User: The target is histidinol-phosphate aminotransferase from Flavobacterium psychrophilum.

Target sequence: MNNFNINNLVRENIKNMQAYASARDEFKDFTHNMVYLDANENPFSNGINRYPDPQQKKLKGFLAQQNKINENQMLLGNGSDEVLDLVFRAFCEPNVDNVITLPPTYGMYGVLANINAIENKEVLLSANFQPNINEILKNINENTKIIFLCSPNNPTGNSFDDQAVLTLLKNFNGLVVIDEAYIDFSKNGSWLHVISDYPNLLITQTLSKAYAMAGLRIGILYASAAIISILNKIKPPYNINNLSQESALKKLEQSTLNFHVKKIINERKKMVQSLISIPFIEKIYPSDANFILIKVEDANKRYNQLIEKGIVIRNRSNQPLCENCLRITIGTKEENEKLITVLKAL

Starting binder: MEEFKIEKVKIEKVKEEGDKARYVAEVNGFYVPFTVKNPESVGDEFNFLIVDSGPPLKPLNDEELEKLKNDKEARKELEKELGVKYKED

In silico complex, binder last:
Amino acid sequence: MNNFNINNLVRENIKNMQAYASARDEFKDFTHNMVYLDANENPFSNGINRYPDPQQKKLKGFLAQQNKINENQMLLGNGSDEVLDLVFRAFCEPNVDNVITLPPTYGMYGVLANINAIENKEVLLSANFQPNINEILKNINENTKIIFLCSPNNPTGNSFDDQAVLTLLKNFNGLVVIDEAYIDFSKNGSWLHVISDYPNLLITQTLSKAYAMAGLRIGILYASAAIISILNKIKPPYNINNLSQESALKKLEQSTLNFHVKKIINERKKMVQSLISIPFIEKIYPSDANFILIKVEDANKRYNQLIEKGIVIRNRSNQPLCENCLRITIGTKEENEKLITVLKAL
Amino acid sequence: MEEFKIEKVKIEKVKEEGDKARYVAEVNGFYVPFTVKNPESVGDEFNFLIVDSGPPLKPLNDEELEKLKNDKEARKELEKELGVKYKED
Repeated sequence: MNNFNINNLVRENIKNMQAYASARDEFKDFTHNMVYLDANENPFSNGINRYPDPQQKKLKGFLAQQNKINENQMLLGNGSDEVLDLVFRAFCEPNVDNVITLPPTYGMYGVLANINAIENKEVLLSANFQPNINEILKNINENTKIIFLCSPNNPTGNSFDDQAVLTLLKNFNGLVVIDEAYIDFSKNGSWLHVISDYPNLLITQTLSKAYAMAGLRIGILYASAAIISILNKIKPPYNINNLSQESALKKLEQSTLNFHVKKIINERKKMVQSLISIPFIEKIYPSDANFILIKVEDANKRYNQLIEKGIVIRNRSNQPLCENCLRITIGTKEENEKLITVLKAL
Repeated sequence: MEEFKIEKVKIEKVKEEGDKARYVAEVNGFYVPFTVKNPESVGDEFNFLIVDSGPPLKPLNDEELEKLKNDKEARKELEKELGVKYKED
């Protein structure tokens, strides 16, 4: 902990970069009478002729206040996948460094590792979908830069045990990324409240799931100011368009999140109770997400039958530890009732 | 590698249908529903493969229970299938 130094993890060429700065970045408190001739913008107003705020000050301000975090500990990306990619690009040297992922998990960690020419050391989750700490620690070497923890995990739905996560935070001198895309559906608290206690902790969140803004493509990274400062050297300056920033802020101010999250959680509980009586279901996994993983006797058969009845779910049977597993998103009451009616008739 | 053992787990009856009944075991948020034919001797518990800190893996009828206790090759096949090791008492 006390020997953690982010400068030992940053790629050498990134460490020495000068941050790009525009004239507008140099002056934060522009008055409404300013004449902007600095960015070669078309002057004829149509609502979209100007470049967006490169630092999303209004949107960050709202999210920072809501989450009781400093704006200098936040970076917004064009979806969380951009945020994750920036972390690879800043801290992982191609063809040298490696990361650890815990299958079955979110597939994009492996895709981004491959895109960046970074070895993905896969350490399977346990039978109950928890981190295998001993195997993770055995796989750490001097070139291991990141451990990815998806909690609540996709596709399994469960949250990782607090002691397992703490063990990694305390015993790994590289970056621990906790992907909290589904955290709003969990009764467990976010790791965000301890971000200042663990300098190697990065947290990703999204407006795509609980906030119902998947179409706006906004992801959030929380980390130390030092980590955020490094990532801001390489973030594309206009990565989030104006329409997305404005729409997100407006919807966040309307404050329906808790109501819809509670409805989804209630429907999740009802879904579990309804699924228990379906003869071909063999296991229903606990979920802190807006989906449920189930095990059936023949996932390919049941998947195809549901398609024929106009219902699309996700077949996960080709994933490790997920033989004959199907992942079901929790929909509206009406959508869930339709699914159960069809399942009962099969 | 995680270890499994055979243990009795509390169950609840979900419904009856003809000569069959549907039961469920719940452990740590995992639900393992299953169907028993001719359930006259089924009480409030049922034998399961379990892991120490995880879910019940599968219910065992009397034949399966005897096979796992007495047949080392059947035990090893199940270990490979489930990705776990048998825990001897």

All structures and binding changes here are computed predictions, not laboratory measurements.

Is the binder with V51L and P55M predicted to be better, worse or the same as the starting design?

Model: Far better, and it becomes the current lead. In a binder loop, P55 rests against the target's N128, whereas the longer, flexible M55 also reaches A127. On a nearby strand, L51 brushes A127, while V51 made no lasting contact. Fuller coverage of this target loop may explain the gain, though neither mutation is tested alone.

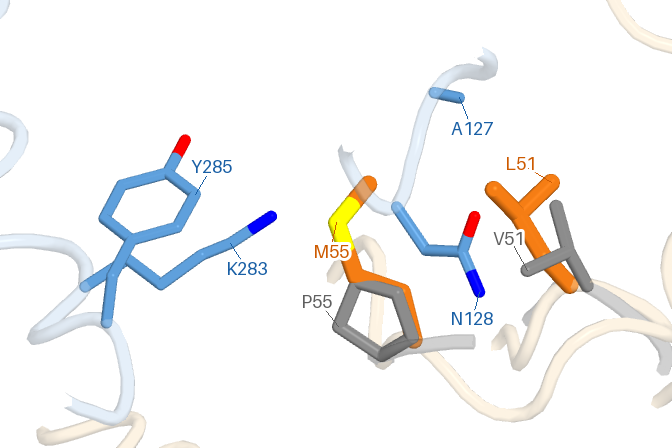
P55M and V51L near A127, N128, K283 and Y285, with old side chains gray, new ones orange and target residues blue. Each close-up shows one of several predicted models, with close polar atoms joined by dashes; the description keeps to bonds found in a majority of the models.

User: Is the mutant with R22H, Y31N, P33L and L51F predicted to bind more strongly than the current lead?

Model: No, it appears to bind far more weakly, with no reliable placement on the target. In the lead, R22 hydrogen-bonds to the target's backbone at I276, I278 and I281. Y31 lies against the target's V272, I276 and I284, and P33 against I276 and I281. Shortening R22 and Y31 plausibly costs both polar and hydrophobic contacts.

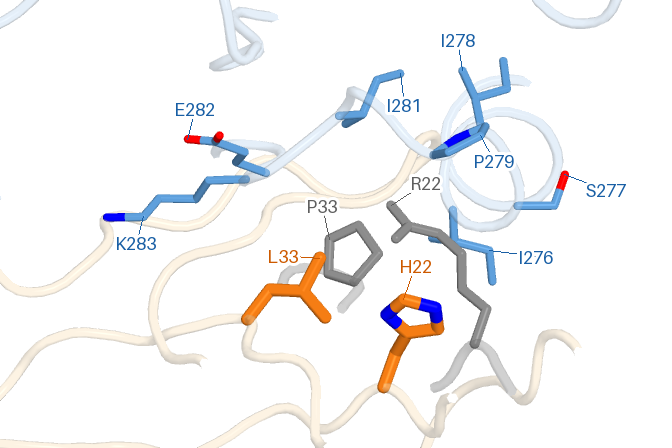
R22H and P33L, overlaid on the earlier pose, beside target residues I276 to P279 and I281.

User: Which predicted label fits R22W with P56D: beneficial, detrimental or neutral?

Model: Strongly detrimental, and no dependable complex emerges. Tryptophan cannot reproduce arginine's fan of hydrogen bonds to backbone carbonyls. Aspartate may also loosen the binder loop where P56's backbone bonds to the target's K283. Either could be responsible.

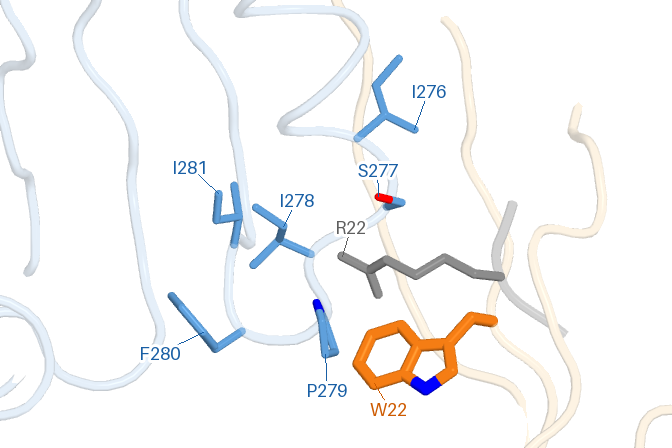
R22W beside target residues I276 to I281.

User: If the lead carried V24L, F30M, P33I and M55E, would its predicted binding get stronger?

Model: No, it would weaken sharply, leaving the binding position uncertain. The lead's V24 and P33 both touch the target's I276, and larger residues might crowd it. F30M removes a ring lying against the target's K283, Y285 and P286, while M55E puts a charge where methionine covered A127 and N128.

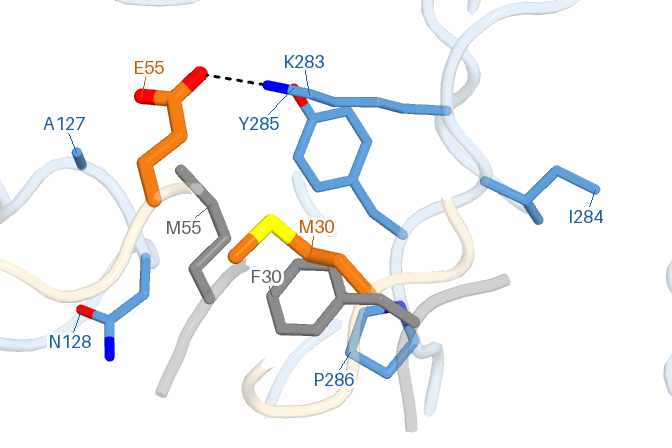
F30M and M55E near the target's A127, N128 and K283 to P286.

User: Can V32M, T35D, S53G and Y86S together be regarded as beneficial in the prediction?

Model: Yes, and this mutant becomes the current lead. On the binder's fourth strand, V32 only grazed the target's E282 and K283. M32 settles against K283, whose long hydrocarbon stem can suit methionine. G53 gives up most of serine's contact with the target's N128, which L51 now meets. Positions 35 and 86 make no stable target contact before or after. M32 is a plausible contributor, but is not isolated.

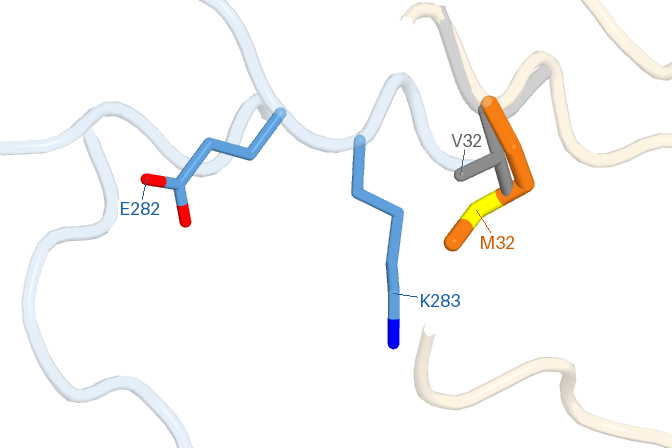
V32M beside the target's E282 and K283.

User: Is V24A with G29V predicted to be better, worse or the same?

Model: Far worse, with no trustworthy docking. Alanine probably leaves a gap where V24 met the target's I276. The binder's G29 sits in a loop skimming the target's I284 and P286, and valine may not tolerate a backbone shape that glycine allows.

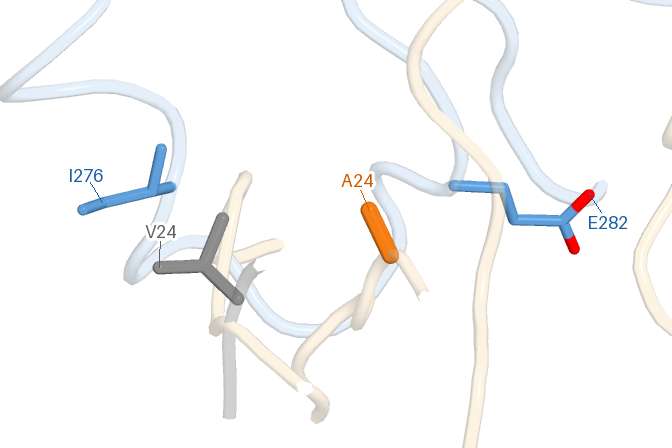
V24A, overlaid on the earlier pose, near the target's I276 and E282.

User: Is the mutant with E2F, F30G, L51I and L57M predicted to bind more strongly?

Model: No, it appears far weaker. G30 only skims the target surface that F30's ring covered around Y285 and P286. F2 touches the target's S126 and A127 but loses glutamate's hydrogen bond to N128. I51 keeps A127 but also loses N128, and position 57 still just grazes the target's K283. The missing ring is a likely cause, though not the only one available.

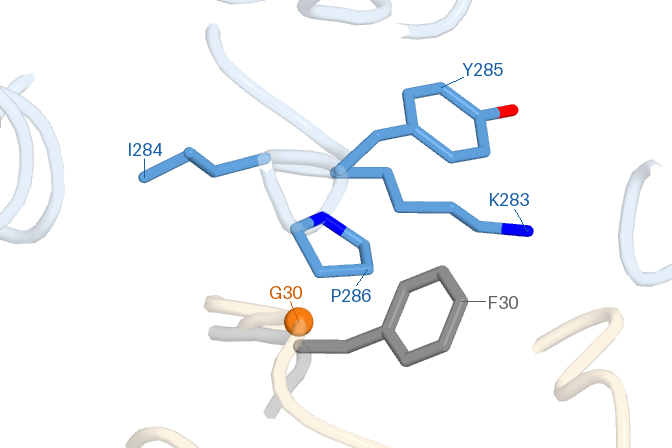
F30G beside target residues K283 to P286.

User: How would you label the predicted effect of K15F, F30Y, L51A and M55R?

Model: Strongly detrimental. In the lead, M55 spreads over the target's A127, N128, F129 and Y285. R55 keeps only A127, bonding to its backbone, and brings a positive charge near the target's K283. A51 loses leucine's hold on A127 and N128. Y30 preserves the ring's contacts and F15 gains packing on the target's S277, so lost loop coverage and repulsion seem the likelier causes.

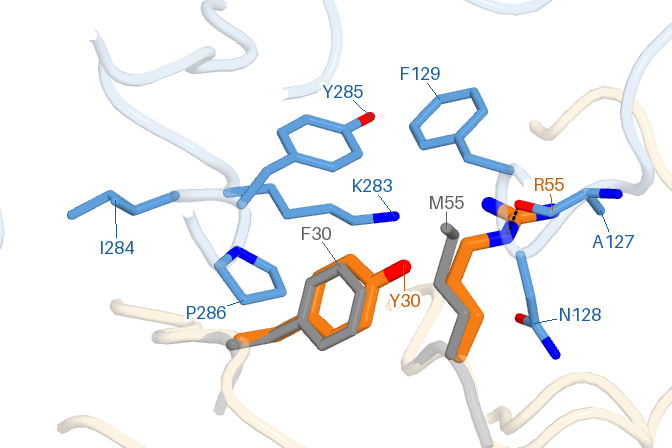
M55R and F30Y near the target's A127 to F129 and K283 to P286.

User: With F4Y and P33M, would predicted binding get stronger?

Model: Yes, it would, and this becomes the current lead. P33 touched the target's I276, I281 and E282. M33 keeps both isoleucines, adds K283 and I284, and forms a backbone hydrogen bond with E282. Proline lacks a backbone NH, so replacing it can extend pairing between the binder and target strands. The binder's Y31 also gains a hydrogen bond to the target's Q273, although V14 loses its contacts and R22 its bond to I276. Position 4 stays off the interface, making M33 the likelier source of the gain, without proving it.

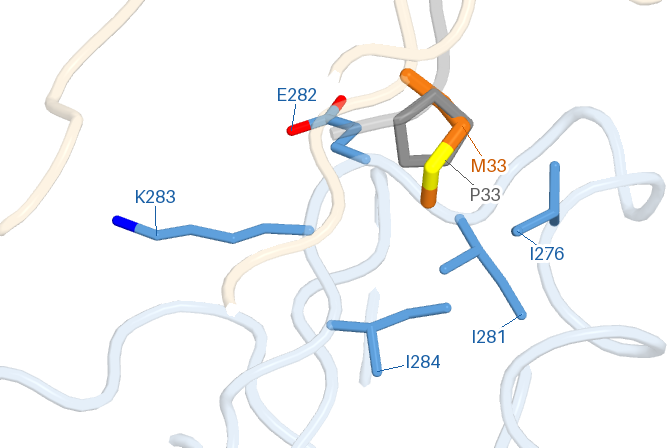
P33M beside the target's I276 and I281 to I284.

User: Can R22M with Y31Q be expected to benefit binding?

Model: No, it is predicted to be highly detrimental, with no credible bound arrangement. Methionine cannot donate R22's hydrogen bonds to the target's backbone at P279 and I281. Glutamine could still hydrogen-bond, but lacks the ring that Y31 lays across the target's V272, I276 and I284.

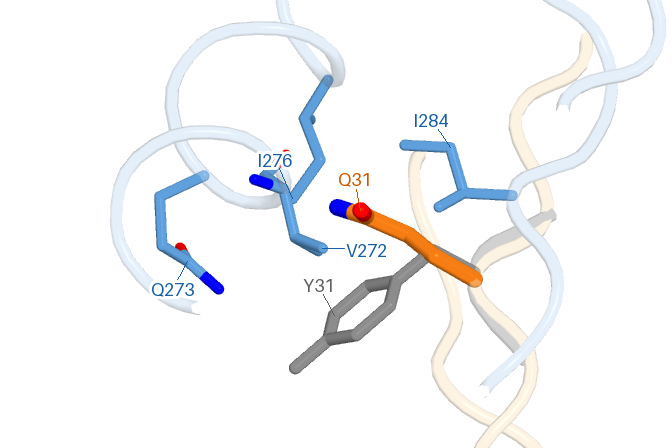
Y31Q, overlaid on the earlier pose, near the target's V272, Q273, I276 and I284.

User: Is the mutant with E2Q, R22S, F30E and G54Q predicted to be better, worse or the same?

Model: Far worse, and its position on the target is unresolved. Serine is probably too short for R22's backbone bonds, and E30 puts a charge where a ring covered the target's Y285 and P286. The other mutations alter binder residues beside the target's N128, and their share is unclear.

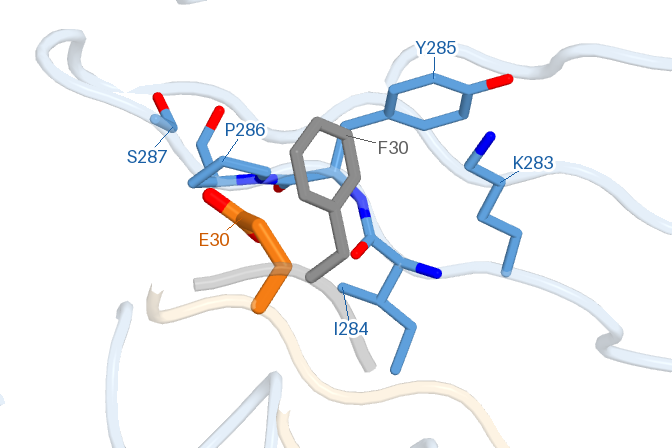
F30E, overlaid on the earlier pose, beside target residues K283 to S287.

User: Is V24T with F30L predicted to bind more strongly?

Model: No, it appears weaker. T24 still touches the target's I276, and L30 still meets K283, Y285 and P286, though the binder's P56 loses its backbone bond to K283. The contacts explain little here. A hydroxyl may suit isoleucine less than a methyl does, and leucine may fit less closely than a flat ring.

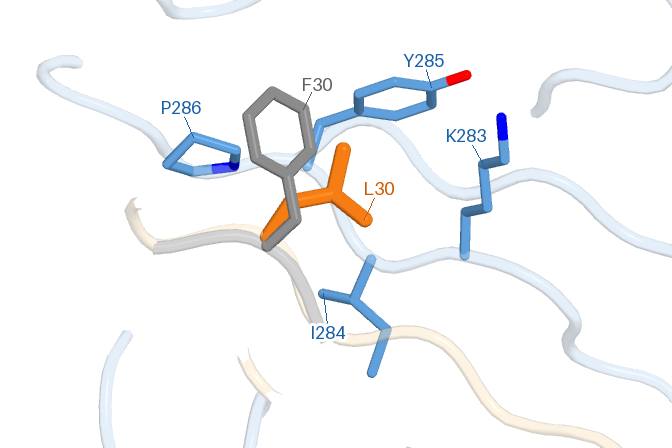
F30L beside target residues K283 to P286.

User: Are V24L, F30Y, M32L and L51W together predicted to be beneficial, detrimental or neutral?

Model: Strongly detrimental. L24 and L32 retain their target partners, I276 and K283, but Y30 loses K283 and W51 loses N128. Elsewhere, the binder's M55 gains A127, while M33 loses K283 and the hydrogen bonds from E2 to N128 and Y31 to Q273 disappear. The added bulk may shift the whole interface.

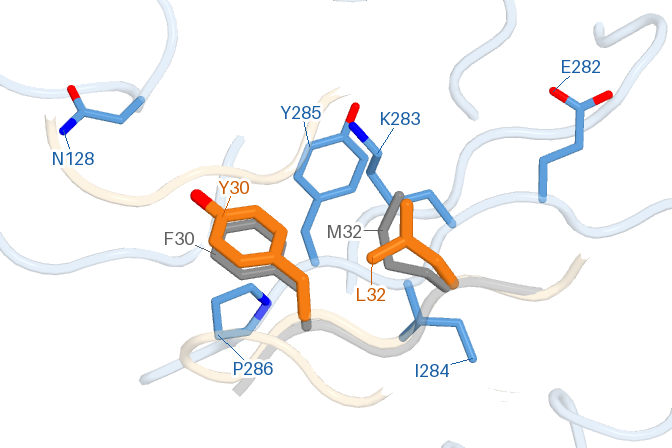
F30Y and M32L near the target's N128 and E282 to P286.

User: If the lead carried Y31R, M33R, L51K and P56L, would predicted binding get stronger?

Model: No, it would weaken greatly, and no convincing complex forms. The arginines put charges where Y31 and M33 covered the target's I276 and I284, probably a poor match for that hydrophobic patch. K51 adds a charge where leucine met the target's A127 and N128, and L56 may reshape the loop that bonds to K283.

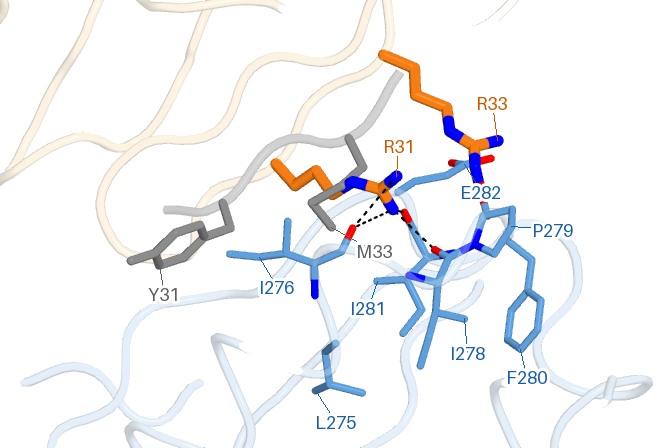
Y31R and M33R near target residues L275, I276 and I278 to E282.

User: Which design is best overall, and what does this target want from a binder?

Model: The best carries F4Y, V32M, P33M, T35D, V51L, S53G, P55M and Y86S. It is predicted to bind far better than the start, with a confidently modelled interface.

Final binder: MEEYKIEKVKIEKVKEEGDKARYVAEVNGFYMMFDVKNPESVGDEFNFLILDGGMPLKPLNDEELEKLKNDKEARKELEKELGVKSKED

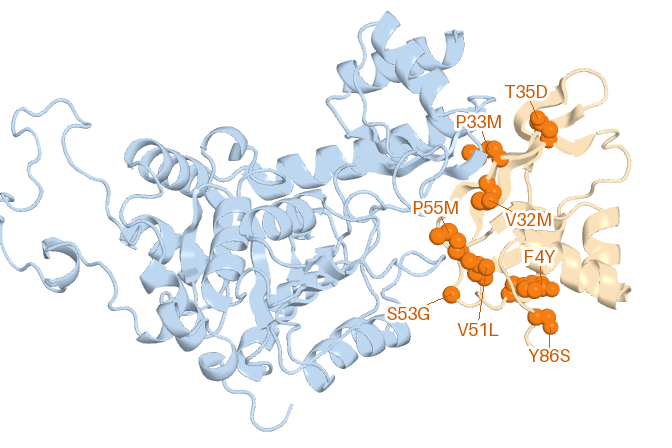
The final complex, with the target pale blue, the binder pale orange and side chains that differ from the start as orange spheres.

The predictions favor a binder strand paired with the target's backbone at E282 and I284, through M33 and Y31. These two residues, with V24, also cover the hydrophobic patch around the target's I276. That suggests a small nonpolar side chain at 24, tyrosine at 31 and a flexible nonpolar one at 33. On the strand's other face, the favored residues are phenylalanine at 30, against the target's Y285 and P286, and methionine at 32, along K283.

At the edges, the predictions favor R22 for hydrogen bonds to the target's backbone at P279 and I281, and P56, whose backbone bonds to K283. The target's A127 to F129 loop suits uncharged L51 and M55, with E2 bonding to N128.

They disfavor replacing R22, removing the rings at 30 and 31, adding charge at 30, 31, 33, 51 or 55, and enlarging 24 or 51 beyond valine and leucine. Every mutant combines several mutations, so these preferences for individual positions remain inferences.